Client: The target is an adenine-specific, site-specific DNA methyltransferase, or one domain of it: MSHVRIRSPLLWYGGKCKLAQIIINLIPQHRCYVEPFAGGAHVLTQKPPAEFEVYNDIDGEVVNFLLELRKDPDRMAAALETLPYSRALYERWKWEEWPAEPFERAVRWFYINRSAVAAGNNHRSGWRHGNTRNPAKDFHTSISLLKAFAERFKYVQIECRDFREVIQVYDSPYTVF

The starting design is a 68-residue minibinder: MIRRYREGNFLIIQIVDDDGSLTVIIAKKLGDDDYRPVFVAEFDKEEISDEELDEIIDFIVDYFERKR

Structure prediction before any mutation:
Amino acid sequence: MSHVRIRSPLLWYGGKCKLAQIIINLIPQHRCYVEPFAGGAHVLTQKPPAEFEVYNDIDGEVVNFLLELRKDPDRMAAALETLPYSRALYERWKWEEWPAEPFERAVRWFYINRSAVAAGNNHRSGWRHGNTRNPAKDFHTSISLLKAFAERFKYVQIECRDFREVIQVYDSPYTVF
Amino acid sequence: MIRRYREGNFLIIQIVDDDGSLTVIIAKKLGDDDYRPVFVAEFDKEEISDEELDEIIDFIVDYFERKR
């Protein structure tokens, strides 16, 4: 059975997207795959599913986004579709106090993730813009990936812990990190 | 840019892409020209300090030296 490769909707510096297949080819035979610094999950989502899979990132914001996305991906996509691609909104949300409610927090986090020049939650990063590549289109393309991305995590064990703890917990003769 | 070096029985490969991503591959030596990857991770080079990176690599090398 051929595996289905899922593109991650999360912005990551291009190395993971570009290098994902090379990294996958280096992974030895295994039954358990653990990504201790998973971030946007670019390798995990493009790799053929292992019998046991673990996503870990100590960043509670990306983990919250994954949890809220999996809960109701259609709701997440709908909320994001209504947002304008705007420097003013980006700057406002970056500097305002963040909502406590998990869904609203996840929406804001994704917006910032896709709008920032630097990947991740970098509060020092500027707003992505340009006249050679349209980042507003890229933002909406990323929304279109959300449903498949959420479905890919259905059987993934999602951790939010220090990488040392995750390695110690999941290590086995058939685990690859 | 690609940086390669050894730490004990481990080969460390660091790949820095044009957009600032950093890929770290750690492989255990099994024989002449024979290495088995035991750890692969990607970082945002602007978000990880050299000290944090060294600490992570040292932990992985120590852990896999003892365990397998």

What does the site look like?

Consultant: The binder's fourth strand lies against target I23, L26, P36 and F37, with a backbone hydrogen bond to F177 and its far end near Y13. The binder's helix covers target F163, R164, I167, Q168 and D171. Every structure and outcome here is a computed prediction, with no laboratory measurement behind it. Names like F37 mean target residues unless assigned to the binder, and a “position” is always the binder's.

Client: The first candidate has F to L at position 39, where the phenylalanine rests on P36 and F37 from strand 4. What is the consequence for binding?

Consultant: Predicted binding is unchanged, so the starting design remains the current lead. Leucine only grazes P36, F37 and F177, which suggests that close aromatic packing is dispensable here.

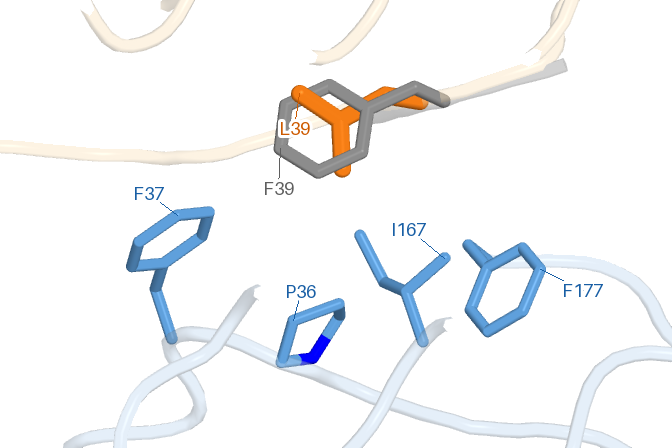
F to L at position 39 beside target P36, F37 and F177, with the old side chain gray, the new one orange and target residues blue. Each close-up shows one of several predicted models, with close polar atoms joined by dashes; the discussion ignores those that don't recur across predictions.

Client: What does F to I at position 59 do to the interaction? That helix residue lies against F163 and R164.

Consultant: It loosens the modelled interaction and is dropped. Isoleucine cannot be placed with confidence, so the reason is uncertain, but a smaller, branched side chain may cover this patch poorly.

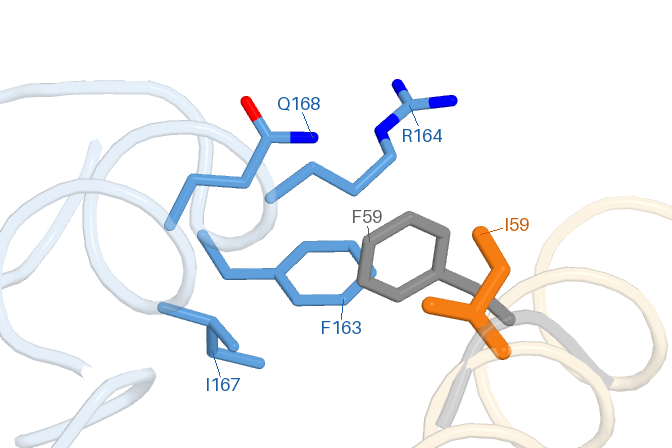
F to I at position 59, with target F163, R164, I167 and Q168.

Client: Summarise V to M at position 40 with D to N at position 44, both in strand 4. Valine touches I23 and makes the backbone bond to F177, while aspartate touches Y13.

Consultant: Enhanced binding is predicted, and this becomes the current lead. Methionine keeps valine's contacts and reaches I27, asparagine stays on Y13, and binder F39 gains I167. The longer hydrophobic reach may help, though the replacements are not separated.

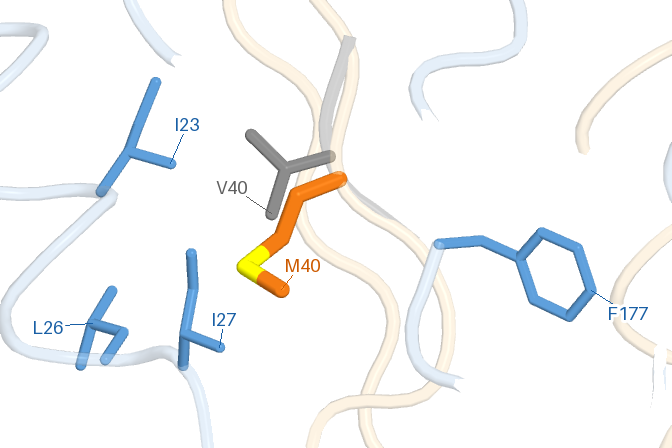
V to M at position 40, with target I23, I27 and F177.

Client: What follows from F to W at position 59, replacing the ring on F163 and R164?

Consultant: Predicted binding becomes stronger, and the tryptophan is carried forward. It holds both contacts and adds I167 and Q168, while binder I60 now meets F163. Since isoleucine fares worse, this target helix seems to reward a broad aromatic face.

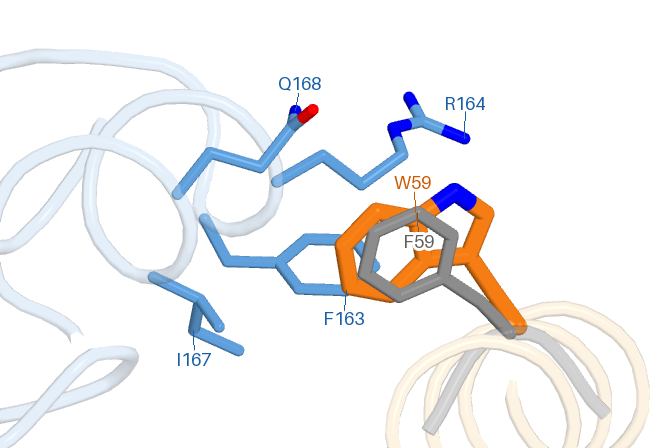
F to W at position 59, with target F163, R164, I167 and Q168.

Client: Say what E to L at position 47 does. This loop glutamate only brushes N121 and N122 in the current lead.

Consultant: Nothing notable; the modelled interaction holds, and glutamate stays. Leucine finds no lasting contact, so apparently little is lost or gained beside this polar loop.

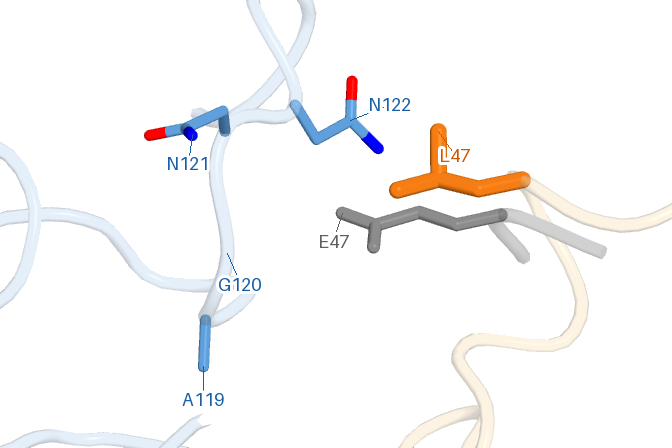
E to L at position 47, near target N121 and N122.

Client: How would you sum up Y to K at position 63? The helix tyrosine lies on I167, Q168 and D171, and hydrogen-bonds to D171.

Consultant: Reduced binding is expected, so tyrosine stays. Lysine forms a salt bridge with D171, as does binder K67, but the packing on I167 and Q168 goes, and binder I60 leaves F163. Charge pairing probably cannot make up for the surface the ring covers.

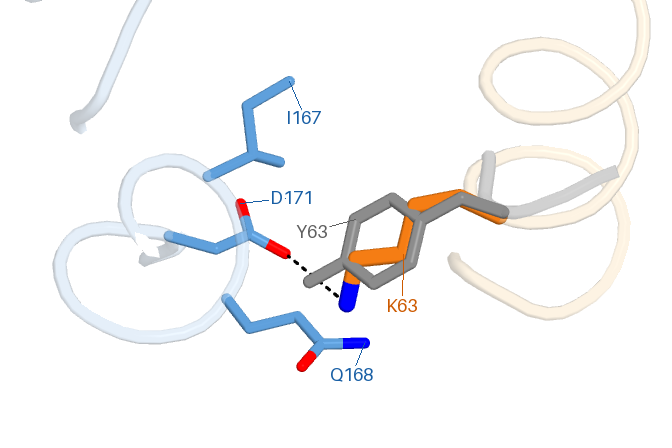
Y to K at position 63, with target I167, Q168 and D171.

Client: What happens with F to M at position 39 plus R to L at position 68? Phenylalanine contacts P36, F37 and I167. The terminal arginine salt-bridges D171 and hydrogen-bonds to the S172 backbone.

Consultant: Computed binding becomes weaker, and neither is kept. Methionine touches P36, I167 and F177, while leucine has no stable partner. Binder M40 also loses I27 and its backbone bond to F177. Disturbed strand pairing may be the cost, but either replacement could cause it.

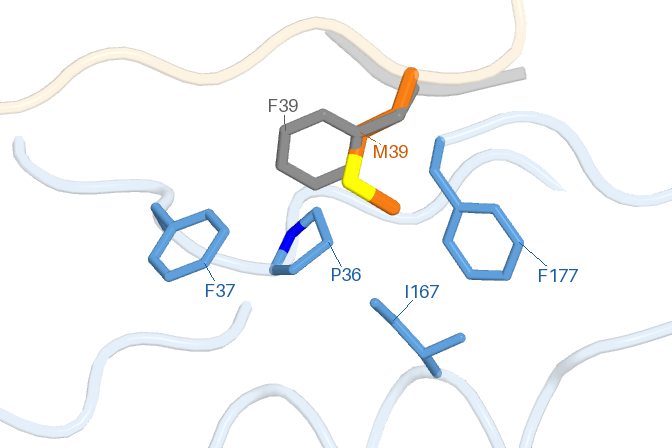
F to M at position 39, with target P36, F37, I167 and F177.

Client: What do F to D at position 43 and E to Q at position 47 do together? The strand phenylalanine sits on F37, and the glutamate skims N121 and N122.

Consultant: They loosen the predicted interaction and are discarded. Aspartate hardly reaches F37, although glutamine packs and hydrogen-bonds with Y13 and binder E42 meets I23. Putting a charge beside hydrophobic F37 is the likelier problem, though it is not isolated.

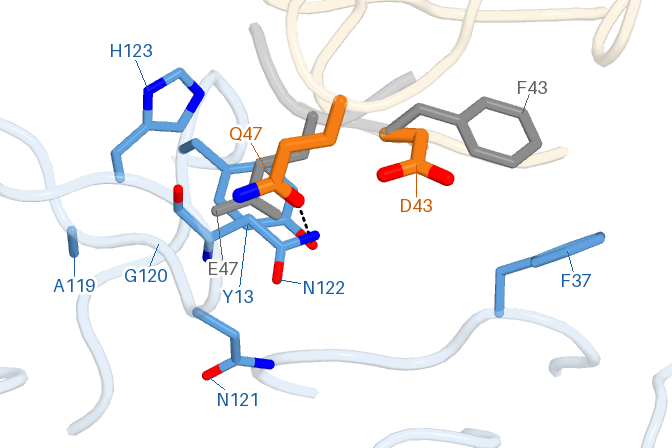
F to D at position 43 and E to Q at position 47, with target Y13, F37, N121 and N122.

Client: Summarise R to M at position 68, where arginine engages D171 and the S172 backbone.

Consultant: Unaltered binding is predicted, so arginine remains. Methionine makes no persistent contact, but binder K67 takes up a salt bridge with D171 and binder E42 touches I23. The neighbouring lysine may be compensating.

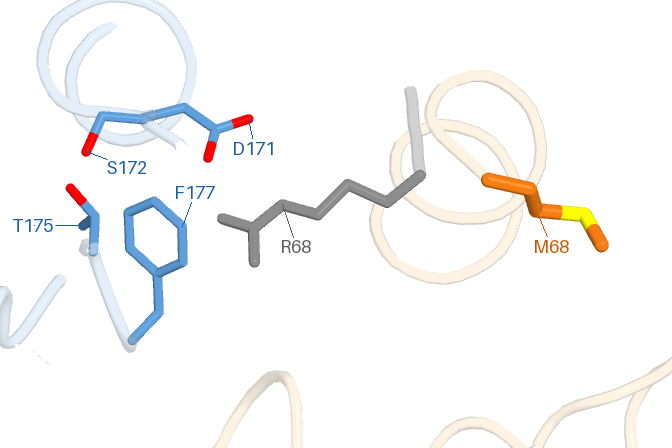
R to M at position 68, with target D171, S172 and T175.

Client: What consequence does I to V at position 56 have? It touches F37 and F163 from the helix.

Consultant: None; modelled binding is unchanged, and the current lead stands. Valine reaches both rings, so a slightly smaller hydrophobic side chain seems sufficient.

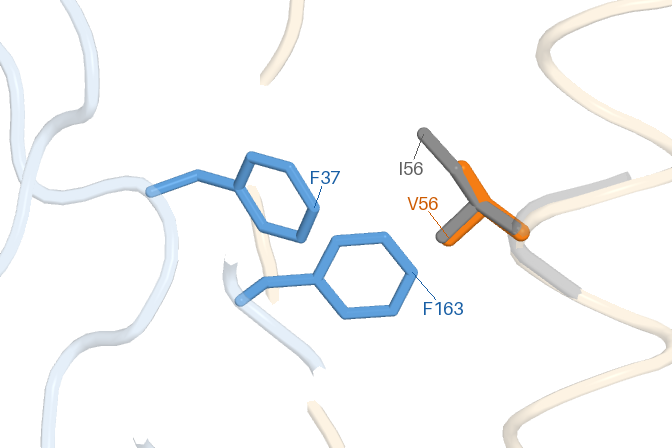
I to V at position 56, with target F37 and F163.

Client: What about E to I at position 46 with K to E at position 67? The loop glutamate has no regular partner, and the helix lysine just grazes D171.

Consultant: The predicted interaction holds, and neither is adopted. Isoleucine is likewise unengaged, and the new glutamate only brushes D171. Both positions look peripheral, which may be why even a charge reversal is tolerated.

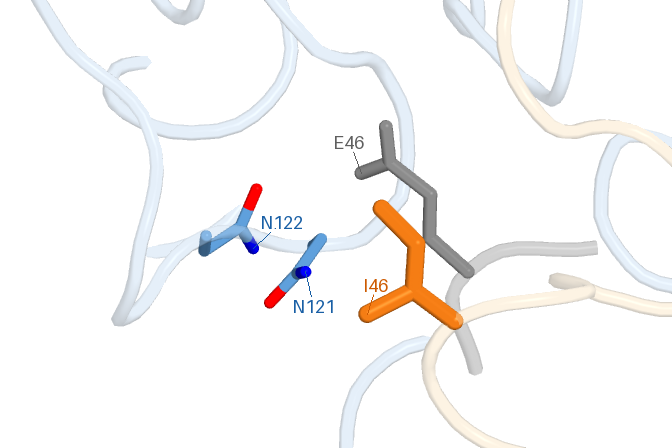
E to I at position 46, near target N121 and N122.

Client: Sum up S to W at position 21, in strand 3, with N to I at position 44. Both existing residues lean on Y13.

Consultant: Greatly reduced binding is predicted, and the pair is rejected. Tryptophan spreads over W12, Y13 and G14 and hydrogen-bonds to the Y13 backbone, while isoleucine trades Y13 for G120. The added contacts do not explain so large a loss. Bulk may fit this loop poorly, but neither replacement can be singled out.

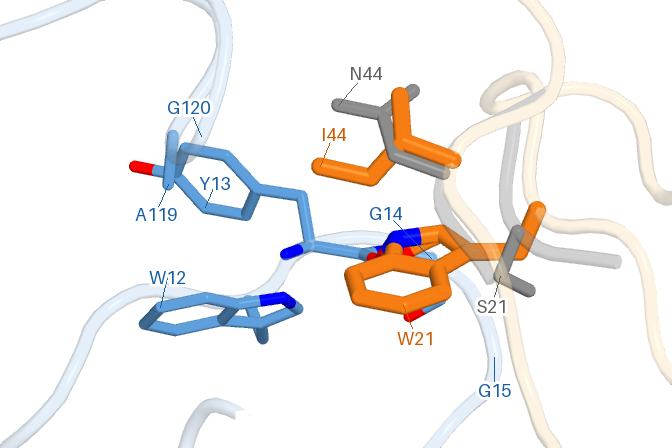
S to W at position 21 and N to I at position 44, with target W12, Y13, G14 and G120.

Client: How does binding respond to D to K at position 17 plus F to A at position 64? The aspartate, in strand 2, has no settled contact, and the helix phenylalanine rests against F177.

Consultant: Predicted binding becomes much weaker, so both are dropped. Lysine scarcely meets G14 and alanine loses F177, although binder N44 gains a hydrogen bond to Y13. Lost aromatic packing is a plausible cause, but the charge reversal may contribute.

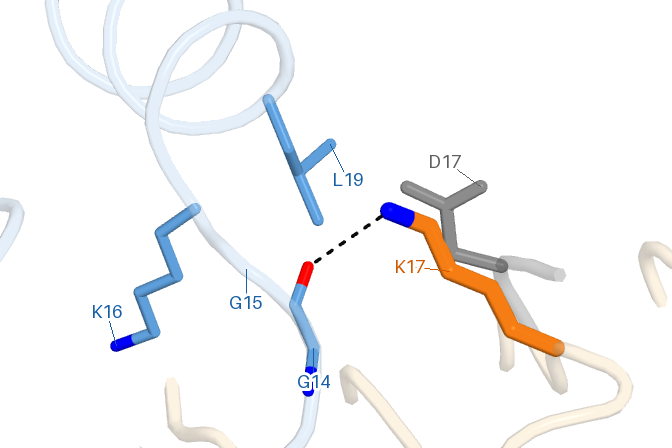
D to K at position 17, with target G14, G15 and K16.

Client: What do E to I at position 42 and K to H at position 67 do to the interaction? The glutamate, in strand 4, touches G14, and the lysine skims D171.

Consultant: They tighten the modelled interaction greatly, and this candidate becomes the current lead. Isoleucine nestles against Y13, G14, L19 and I23, while histidine only grazes D171. Replacing a charge with a nonpolar side chain at this hydrophobic patch probably explains the gain, though no candidate tests it alone.

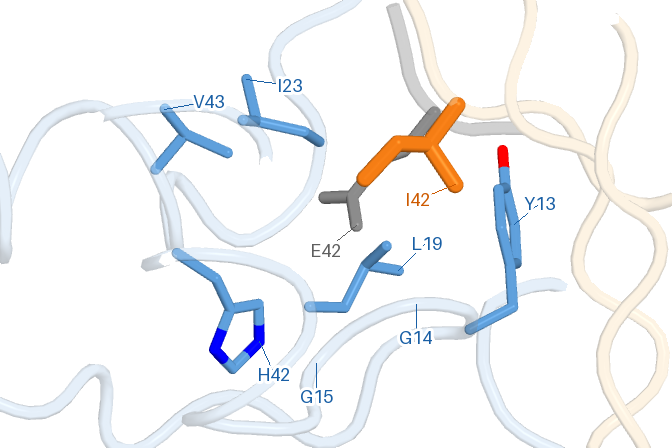
E to I at position 42, with target Y13, G14, L19 and I23.

Client: Summarise E to F at position 7 with S to E at position 21. The first, in strand 1, has no consistent target contact, and the serine lies on Y13.

Consultant: Reduced binding is expected, and neither is retained. Phenylalanine finds no partner, and glutamate still touches Y13. However, binder D18 loses its salt bridge to K16, binder D19 its hydrogen bond to the G14 backbone, and binder A41 its contact with F37. Another acid may unsettle the binder's acidic loop, though position 7 could also matter.

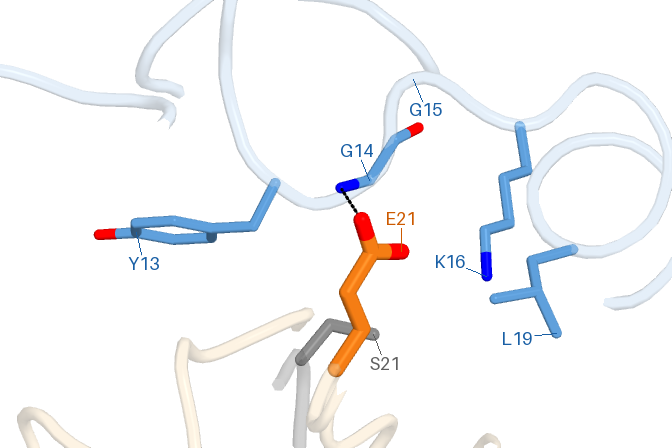
S to E at position 21, with target Y13, G14 and K16.

Client: What is the consequence of N to V at position 44 alone, where asparagine touches Y13?

Consultant: Computed binding becomes weaker, so asparagine stays. Valine also touches Y13, leaving no clear explanation in the contacts. Together with the earlier isoleucine candidate, this hints that branched, nonpolar side chains suit this strand end poorly.

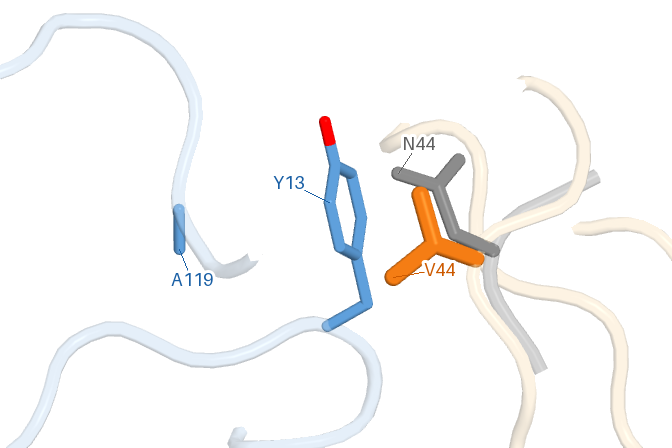
N to V at position 44, with target Y13 and A119.

Client: Say what F to L at position 39 does alongside E to D at position 47. Phenylalanine contacts P36, F37 and I167, and glutamate now hydrogen-bonds to N121.

Consultant: Nothing notable; the predicted interaction holds, as does the current lead. Leucine shifts to F177, and aspartate only brushes N121 and R124. Binder V38 gains a backbone bond to F177, while binder I56 loses F37. The gains and losses may roughly cancel.

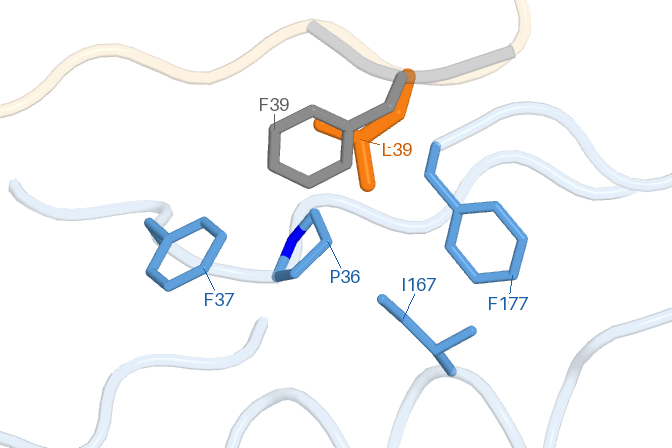
F to L at position 39, with target P36, F37, I167 and F177.

Client: How would you summarise A to W at position 27? That alanine, in strand 3, makes no sustained target contact.

Consultant: Unaltered binding is predicted, and alanine stays. Tryptophan reaches L26, but that contact, perhaps too peripheral, appears to add little.

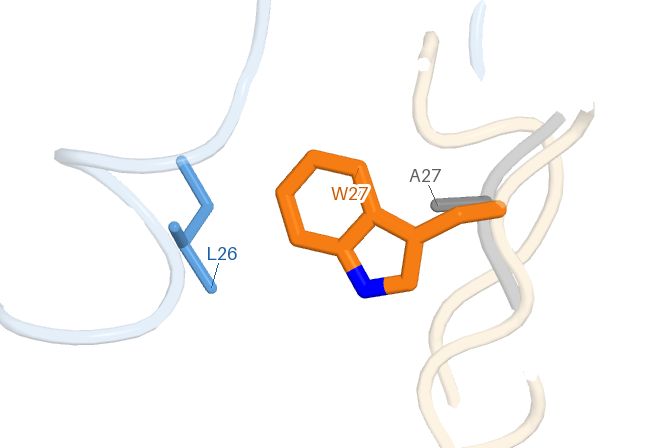
A to W at position 27, with target L26.

Client: Which design comes out best overall?

Consultant: The current lead, whose predicted binding is far better than the start's and whose interface is modelled with confidence. It carries V to M at position 40, E to I at position 42, D to N at position 44, F to W at position 59 and K to H at position 67.

Its sequence is: MIRRYREGNFLIIQIVDDDGSLTVIIAKKLGDDDYRPVFMAIFNKEEISDEELDEIIDWIVDYFERHR

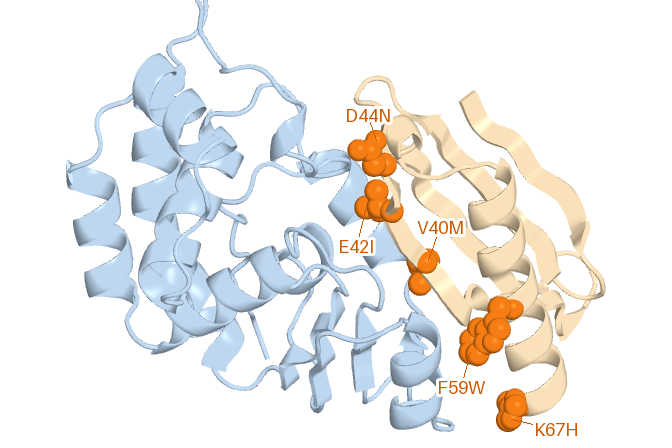
The final complex, with the target pale blue, the binder pale orange and side chains that differ from the start as orange spheres.

Client: So what does this target want from a binder?

Consultant: The predictions favor a hydrophobic strand paired with the F177 backbone, beside a helix bearing broad aromatic side chains. On the strand, that means methionine at position 40 reaching I23 and I27, isoleucine at position 42 against L19 and I23, and phenylalanine at position 43 on F37. On the helix, it means tryptophan at position 59 over F163 and I167, tyrosine at position 63 bonded to D171, and phenylalanine at position 64 on F177. The evidence is cleanest for positions 59 and 63, since the others change only in pairs.

Around Y13 and K16, the predictions favor modest polar residues: serine at position 21, asparagine at position 44, and aspartates at positions 17 to 19, which pair with K16 or the G14 backbone. Positions 27, 39, 46, 47, 56, 67 and 68 tolerate at least some change. The predictions argue against trading the main aromatic rings for small or charged residues, putting branched hydrophobic residues at position 44, and assuming that an extra contact is always a gain.